A glycine, the one residue with no side chain, sits in a surface loop of the target, between the end of a helix and a run of leucine, valine and tyrosine. The target is an ACT domain-containing protein from Bacteroidota, possibly a single domain of it, and the binder was a helical minibinder of 87 residues.

Target sequence: MNKETSELENLISNMNPILNDADYVFCAVSDISGIDLNSIVMQFKEKEGLTLIISKSEADKLGLVYEYVASWITLSVQSQLTAVGFTSAFSKVLSDQNISCNVVAALHHDHIFVNNSDAARAMEALRKFQIKQ

Starting binder: NNSGRTFTKSELRKINWFVQRIRRLVTTSENGKEKLKQKILEKIQALMKFLAKKINGDDDDEVSKEDAKEIIRRMKELIKLVKEFFQ

Computed backbone of the complex, before any changes:
């Protein structure tokens, strides 16, 4: 077993997925004026505008438009931005179950957004994957 | 006046984006018309909530003719106020 395989196996065995309680949405906005910064999970600048991940409750209060209602899953293992194979491994687990996987690879953790109707199946699949290691 | 017209959700998203851009222009403007500014911002917020309710809901792709008329009325009123604001 080489170093890269051992590192991947360690990430998977310690993945520890956690389902966050609220519903979240992807919105496009021109700016964040009047938006509570504490409600913003992620913002990403694109040519078309600013993409936000924000709680559904806050989006509804503000009149923001979204097409996708998601559940937020955090992989508790410490993120390694240079790691090879981890994102591929957990996203394949979800794709094999026909679950769309929207990944935010952050500094401390990898985060997964799935359709809220798929959240239970996604959590089960990830937990089984972790245990099988 | 287009009393027979309705809108798809795609068209409503474009209207919502346009209204957001108006909000930014009005919010950042310092022309001394503060009462009119607040009136415009209140109407923008109400219109955005109305549009979002129709877009985000499980309703059909197109809004009712009654809702389409209300959207047109609110858009016309907003545009009139914004023209006055930037005179």
């Amino acid at each position: 077993m080489n170093k890269e395989t051992s590192e991947l196996e360690n990430l998977i065995s310690n993945m520890n997925p956690i389902l966050n309680d609220a519903d979240y949405v992807f919105c496009a906005v021109s700016d964040i004026s009047g938006i509570d910064l504490n409600s913003i999970v992620m913002q990403f600048k694109e040519k078309e505008g600013l993409t936000l991940i924000i709680s559904k409750s806050e989006a509804d209060k503000l009149g923001l438009v979204y097409e996708y209602v998601a559940s937020w899953i955090t992989l508790s293992v410490q993120s390694q931005l240079t790691a090879v194979g981890f994102t591929s491994a957990f996203s394949k687990v979800l794709s094999d179950q026909n679950i769309s996987c929207n990944v935010v690879a952050a500094l401390h953790h990898d985060h997964i957004f799935v359709n809220n109707s798929d959240a239970a199946r996604a959590m089960e699949a990830l937990r089984k994957f972790q245990i099988k290691q | 006046n287009n009393s027979g017209r309705t809108f798809t959700k795609s068209e409503l998203r474009k209207i919502n984006w346009f209204v957001q851009r108006i909000r930014r222009l009005v919010t950042t403007s310092e022309n001394g018309k503060e009462k009119l500014k607040q009136k415009i911002l209140e109407k923008i917020q109400a219109l955005m909530k109305f549009l979002a309710k129709k877009i985000n809901g499980d309703d059909d792709d197109e809004v009712s003719k009654e809702d389409a008329k209300e959207i047109i009325r609110r858009m016309k009123e907003l545009i009139k106020l914004v023209k006055e604001f930037f005179q």

Structures were computed rather than measured, and every verdict on binding is a prediction drawn from a modeled interface. Each variant was made from, and compared with, the best design so far, called the parent. Mutations always refer to the binder. The first parent was the starting design, which could not be placed on the target with confidence.

## Variant 1: Q45D and A52T

Q45D and A52T, both in helix 2, together gave a predicted loss. The first introduced a negative charge, and the second a β-branched side chain, which helices accommodate less readily than alanine. Neither parent nor variant had a dependable placement, so no contact could account for the result.

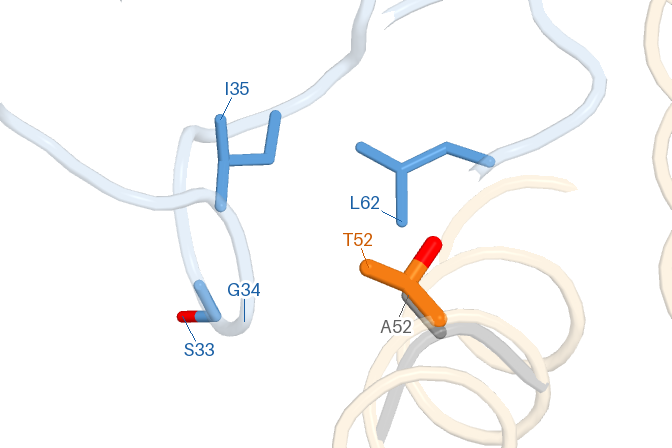
A52T near target S33, G34, I35 and L62, with the old binder laid onto the new pose; the old side chain is gray, the new one orange and target residues blue. Each close-up shows one of several predicted models, with close polar atoms joined by dashes; the text follows the consensus of the predictions, so the two can differ.

## Variant 2: R13H and M48N

The calculation disfavored R13H in helix 1 combined with M48N in helix 2. A long cation became a compact ring, and a flexible hydrophobic side chain became a short amide. The binding mode remained unresolved, leaving the cause open.

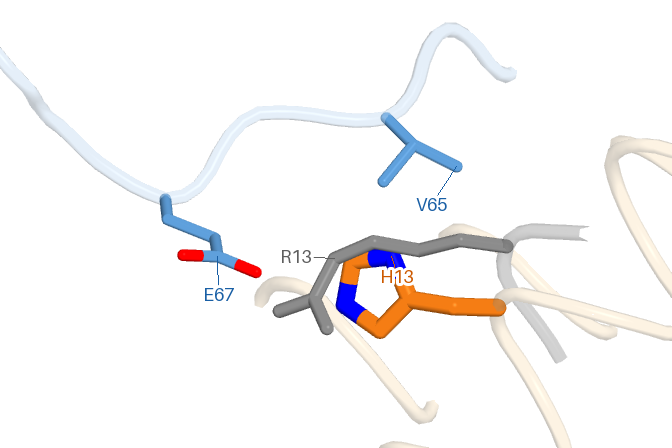
R13H with target V65 and E67.

## Variant 3: N56R

N56R alone was expected to hurt. It replaced a small neutral amide in helix 2 with a long, positively charged side chain. The loss belonged to this one mutation, although the uncertain docking offered no structural reason for it.

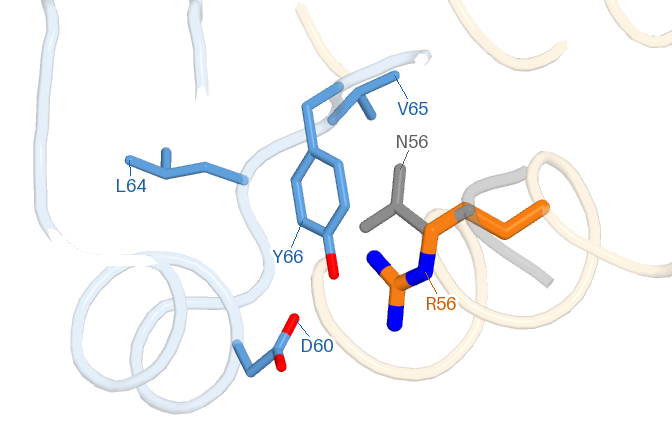
N56R with target D60, L64, V65 and Y66.

## Variant 4: R24M and A52R

Pairing R24M with A52R was predicted to weaken binding. In effect, an arginine left helix 1 and another appeared in helix 2, where only a methyl group had stood. The model again failed to settle on an arrangement, and neither mutation could be singled out.

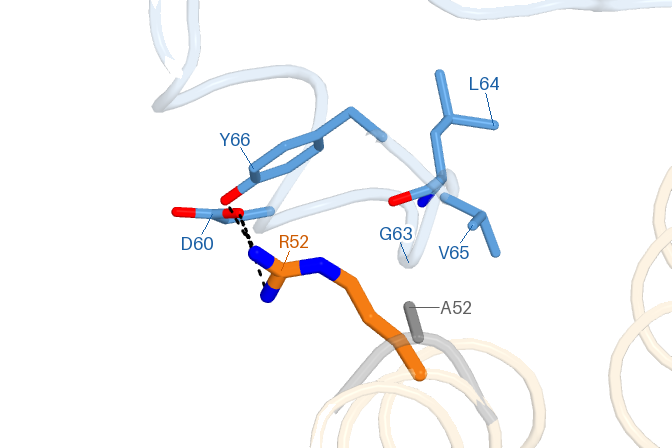
A52R with target D60, G63, L64, V65 and Y66.

## Variant 5: Q20P and M48K

Q20P with M48K produced a predicted loss. Proline lacks a backbone NH and tends to distort a helix, here helix 1, while lysine put a charge on a hydrophobic position of helix 2. Either could have mattered, but there were no reliable contacts to consult.

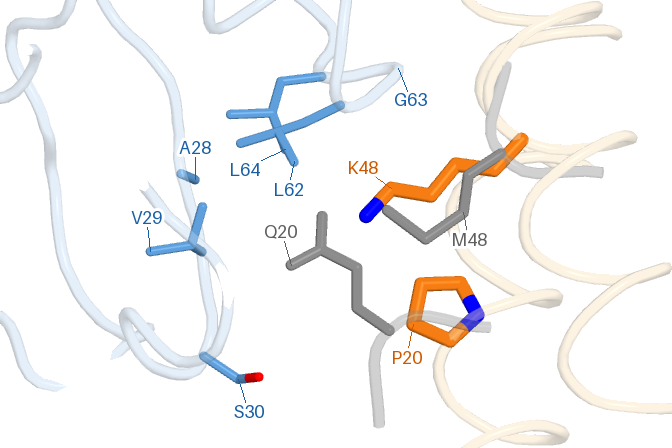
M48K and Q20P with target A28, V29, S30, L62, G63 and L64.

## Variant 6: W17M and A52I

W17M and A52I were jointly disfavored. Helix 1 gave up a broad aromatic ring and helix 2 acquired a bulky branched group. The binder's position was still in doubt, so the loss went unexplained, and the starting design remained the parent.

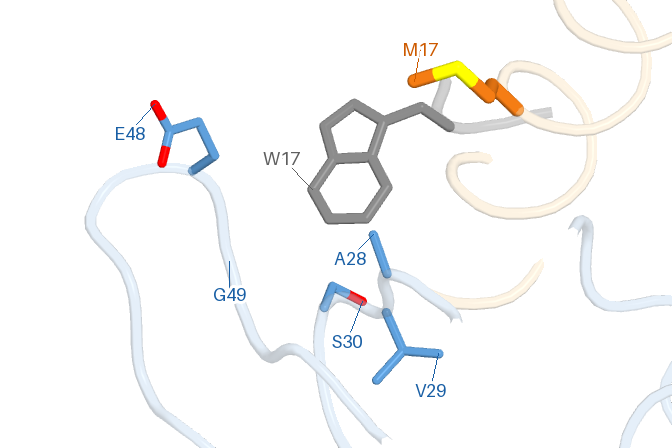
W17M with target A28, V29, S30, E48 and G49.

## Variant 7: T28H

T28H, in helix 1, was predicted to strengthen binding. Where the parent had no trustworthy placement, the variant adopted a defined one, with binder H28 hydrogen-bonded to target D31. Histidine reaches farther than threonine and can donate a hydrogen bond to a carboxylate, so it plausibly helped anchor the helix against this loop. The variant became the parent.

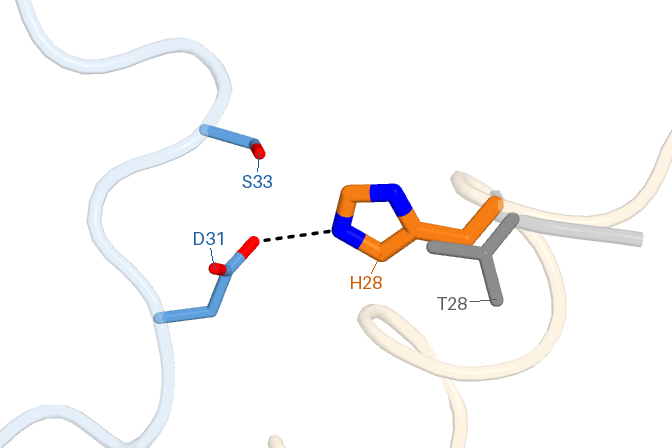
T28H with target D31 and S33.

## Variant 8: D60E

D60E left predicted binding essentially unchanged. This binder loop position made no lasting contact with the target as either aspartate or glutamate. Adding a methylene while keeping the charge apparently mattered little there, and the mutation was not retained.

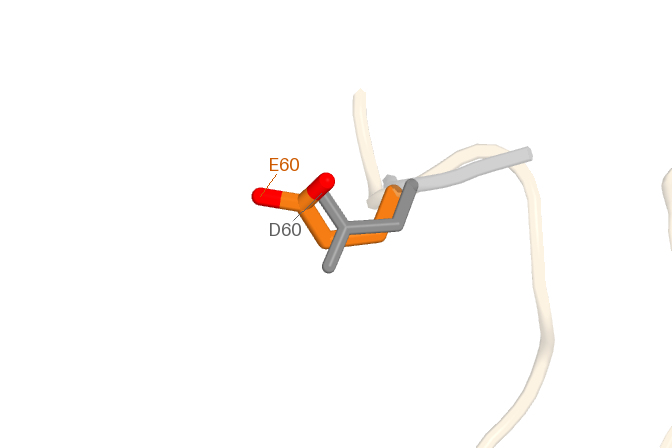
D60E, with no target residue close enough to be drawn.

## Variant 9: I15M

I15M, in helix 1, brought a predicted gain. Neither isoleucine nor methionine touched the target consistently, but the neighboring binder residue N16 gained a hydrogen bond to the backbone of target G63. The effect was probably indirect, with the unbranched methionine perhaps letting the helix sit differently. I15M was carried forward.

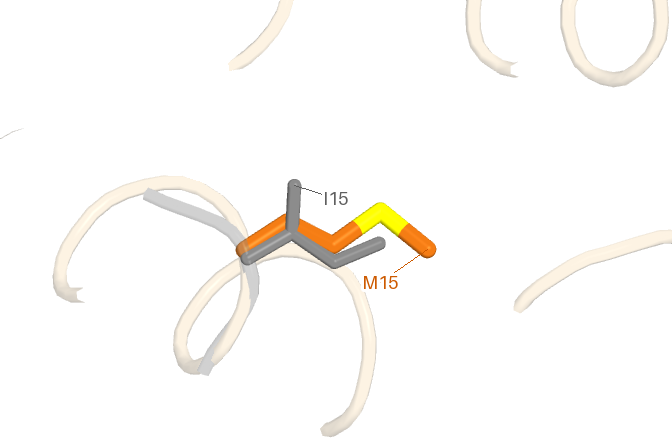
I15M, with no target residue near enough to appear.

## Variant 10: Q20P and Q45L

Q20P together with Q45L led to a large predicted loss. In the parent, binder Q20 hydrogen-bonded to the backbone of target A28 and S30, and its own backbone bonded to S30. Binder Q45 bonded to the backbone of target K61 and L62 and rested against L62.

The variant could no longer be docked reliably. Proline cannot supply glutamine's side-chain bonds and may have bent helix 1, which made it a reasonable suspect, but this pair did not separate the two mutations.

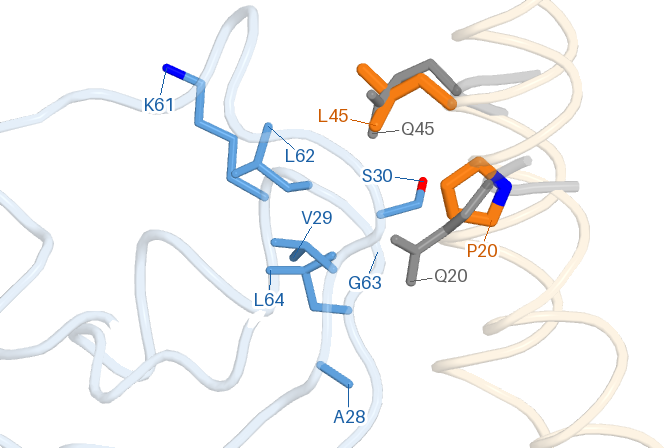
Q20P and Q45L with target A28, V29, S30 and K61 through L64, the variant laid onto the earlier design's pose.

## Variant 11: Q45D

On its own, Q45D was disfavored by the calculation. The glutamine's hydrogen bonds to the backbone of target K61 and L62 disappeared, as did its packing against L62, and the aspartate formed no steady replacement. A short, charged side chain probably suited this spot poorly, since it offers little nonpolar surface to a leucine and cannot donate hydrogen bonds to backbone carbonyls.

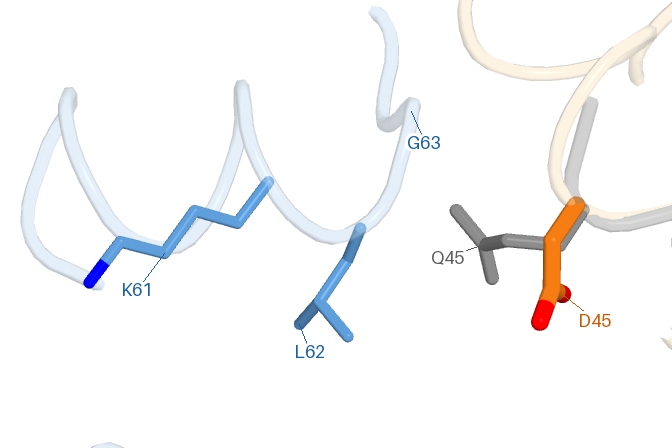
Q45D with target K61, L62 and G63.

## Variant 12: K49Q and I55V

K49Q and I55V, both in helix 2, were expected to help. Binder K49 had simply lain against target K61, whereas Q49 kept that contact and added a hydrogen bond to the K61 backbone. Binder V55 met target V65 as the isoleucine had, while binder Q45 lost its packing against target L62.

The new bond and the removal of a positive charge beside a lysine offered a plausible explanation, though the contribution of I55V was not isolated. Both mutations entered the parent.

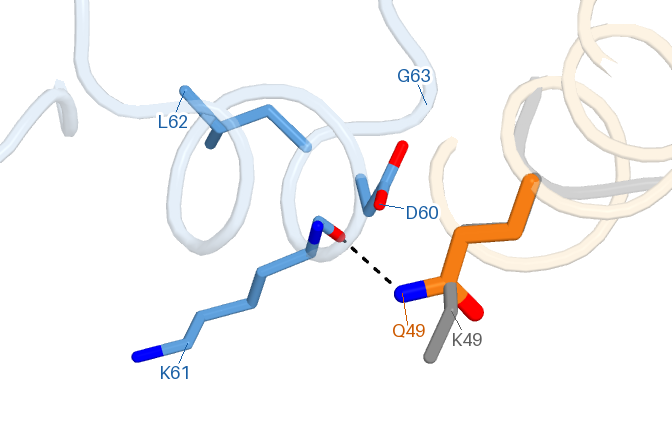
K49Q with target D60, K61, L62 and G63.

## Variant 13: Q20R and N56V

Combining Q20R with N56V was predicted to weaken binding greatly. Binder Q20 had bonded to target A28 and S30. Binder N56 had hydrogen-bonded to the backbone of target L64 and Y66 while nestling against V65 and Y66. With both replaced, the defined binding mode dissolved.

An amide can both donate and accept hydrogen bonds, which suits exposed backbone. Arginine's side chain is longer and only donates, and valine's does neither. The pair probably removed an anchor from each helix, although their shares of the loss were unknown.

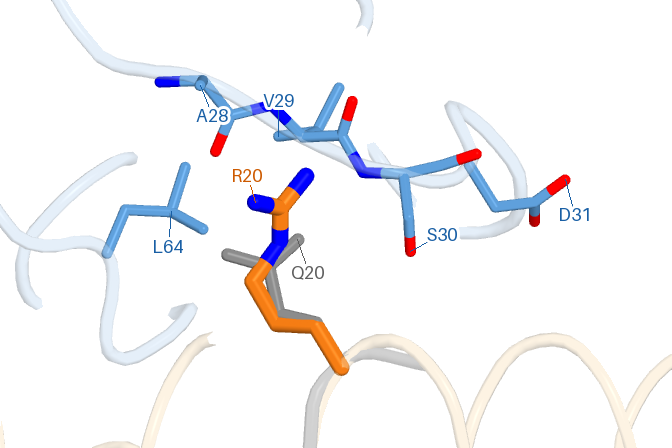
Q20R with target A28, V29, S30, D31 and L64, the variant laid onto the earlier design's pose.

## Variant 14: Q45L and I72R

Q45L with I72R yielded a predicted gain. In this parent, binder Q45 retained only its hydrogen bond to the backbone of target K61, and leucine traded that bond for hydrophobic contact with target L62. Binder position 72, in helix 3, had no persistent target contact before or after.

Leucine meeting leucine was the more direct explanation, though an indirect effect of I72R could not be excluded. The result also pointed to Q20P as the likelier source of the loss in variant 10, albeit in a different parent. Both mutations were kept.

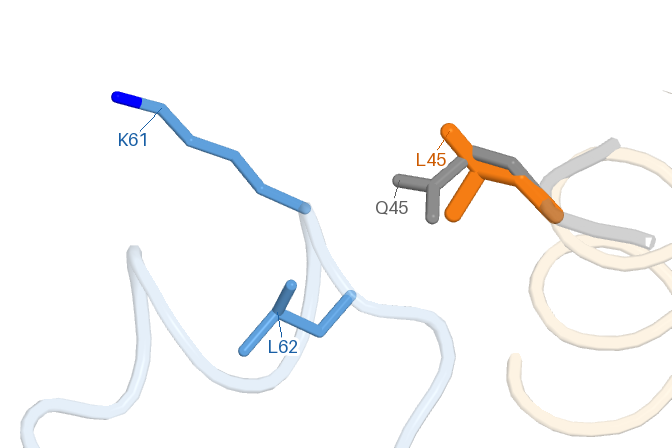
Q45L with target K61 and L62.

## Variant 15: R24S and K37R

R24S and K37R made no appreciable difference to predicted binding. Binder R24, in helix 1, had lain across target S30 and D31, and serine instead formed a hydrogen bond to D31. One interaction may have compensated for the other. The conservative K37R, in helix 2, had no regular target contact in either form, and the parent stood.

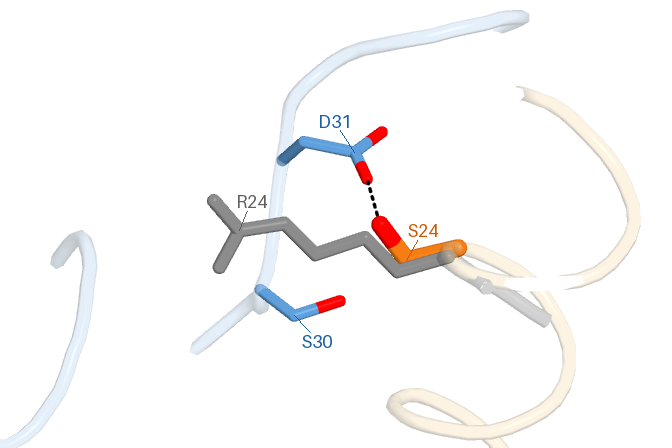
R24S with target S30 and D31.

## Variant 16: R24S and L25A

With L25A as its partner, R24S was neither favored nor disfavored. Binder S24 again exchanged the arginine's packing for a hydrogen bond to target D31. Shortening the adjacent leucine to alanine neither made nor broke a stable target contact. These mutations were not adopted.

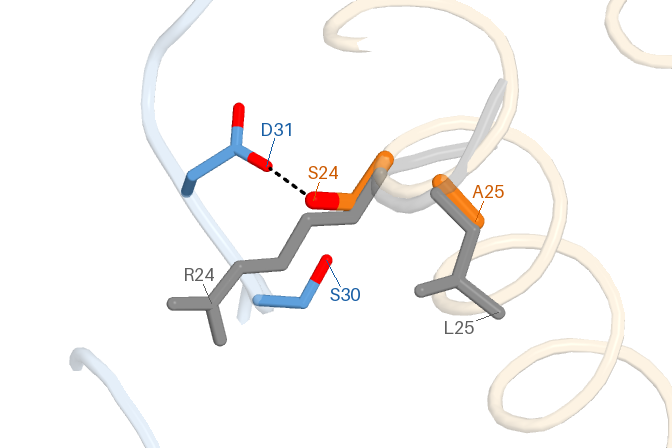
R24S and L25A with target S30 and D31.

## Variant 17: R24S and E62V

The prediction for R24S with E62V was about level with the parent, which stayed in place. The serine bonded to target D31 once more, and binder loop position 62 had no sustained target contact as glutamate or valine. The same result with different partners suggested that serine was a fair substitute for arginine at position 24.

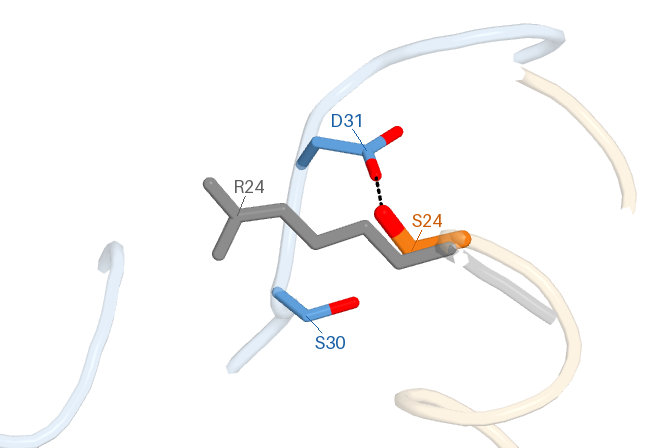
R24S with target S30 and D31.

## Variant 18: R24L and Q49R

R24L with Q49R was expected to hurt. Binder L24 only grazed target S30 and D31, without the arginine's packing or the serine's hydrogen bond, and the backbone of binder Q20 lost its bond to S30. Binder R49 preserved the bond to the target K61 backbone but put a positive charge back beside that lysine. A looser fit of helix 1, charge repulsion, or both could have been responsible, and the variant was set aside.

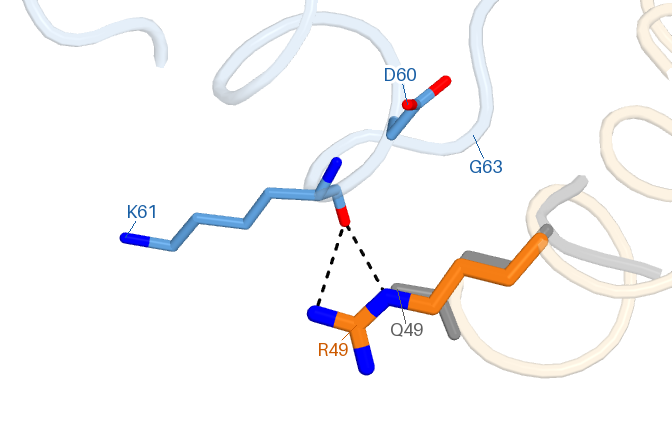
Q49R with target D60, K61 and G63.

## The resulting design

The best design was variant 14, which carried I15M, T28H, Q45L, K49Q, I55V and I72R. It was strongly favored over the starting design by the calculation, and its interface was modeled with confidence.

Final binder: NNSGRTFTKSELRKMNWFVQRIRRLVTHSENGKEKLKQKILEKILALMQFLAKKVNGDDDDEVSKEDAKEIRRRMKELIKLVKEFFQ

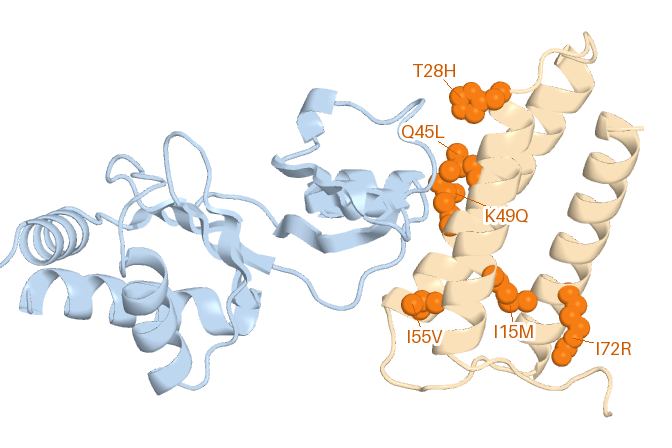
The whole final complex, with the target pale blue, the binder pale orange and side chains that differ from the start as orange spheres.

## What the target wants

The predictions favored a binder that engaged two stretches of the target, largely through their backbone. Along target A28 to S33, helix 1 supplied an amide, Q20, for the backbone of A28 and S30, and an aromatic ring, W17, to cover A28, V29 and S30. Target D31 was met by hydrogen-bond donors: binder H28, whose introduction gave a predicted gain, and binder R23, which formed a salt bridge and also bonded to the backbone of target S33. Position 24 appeared to accept either arginine or serine.

Along target K61 to Y66, the modeled interface combined amides with nonpolar side chains. Binder Q49 bonded to the backbone of K61, N16 to that of G63, and N56 to that of L64 and Y66. Binder L45 met L62, M48 and the small A52 lay over G63, and V55 joined N16 and N56 against V65. Several of these roles rested on modeled contacts rather than isolated mutations.

The calculation argued against aspartate at binder position 45 and, in the poorly placed starting design, arginine at 56. Evidence from paired mutations also cautioned against proline or arginine at 20, valine at 56, leucine at 24, a positive charge at 49, polar replacements at 48 and larger residues at 52. Overall, the predictions favored keeping amides against exposed backbone, donors beside target D31 and hydrophobic side chains against target L62 and V65.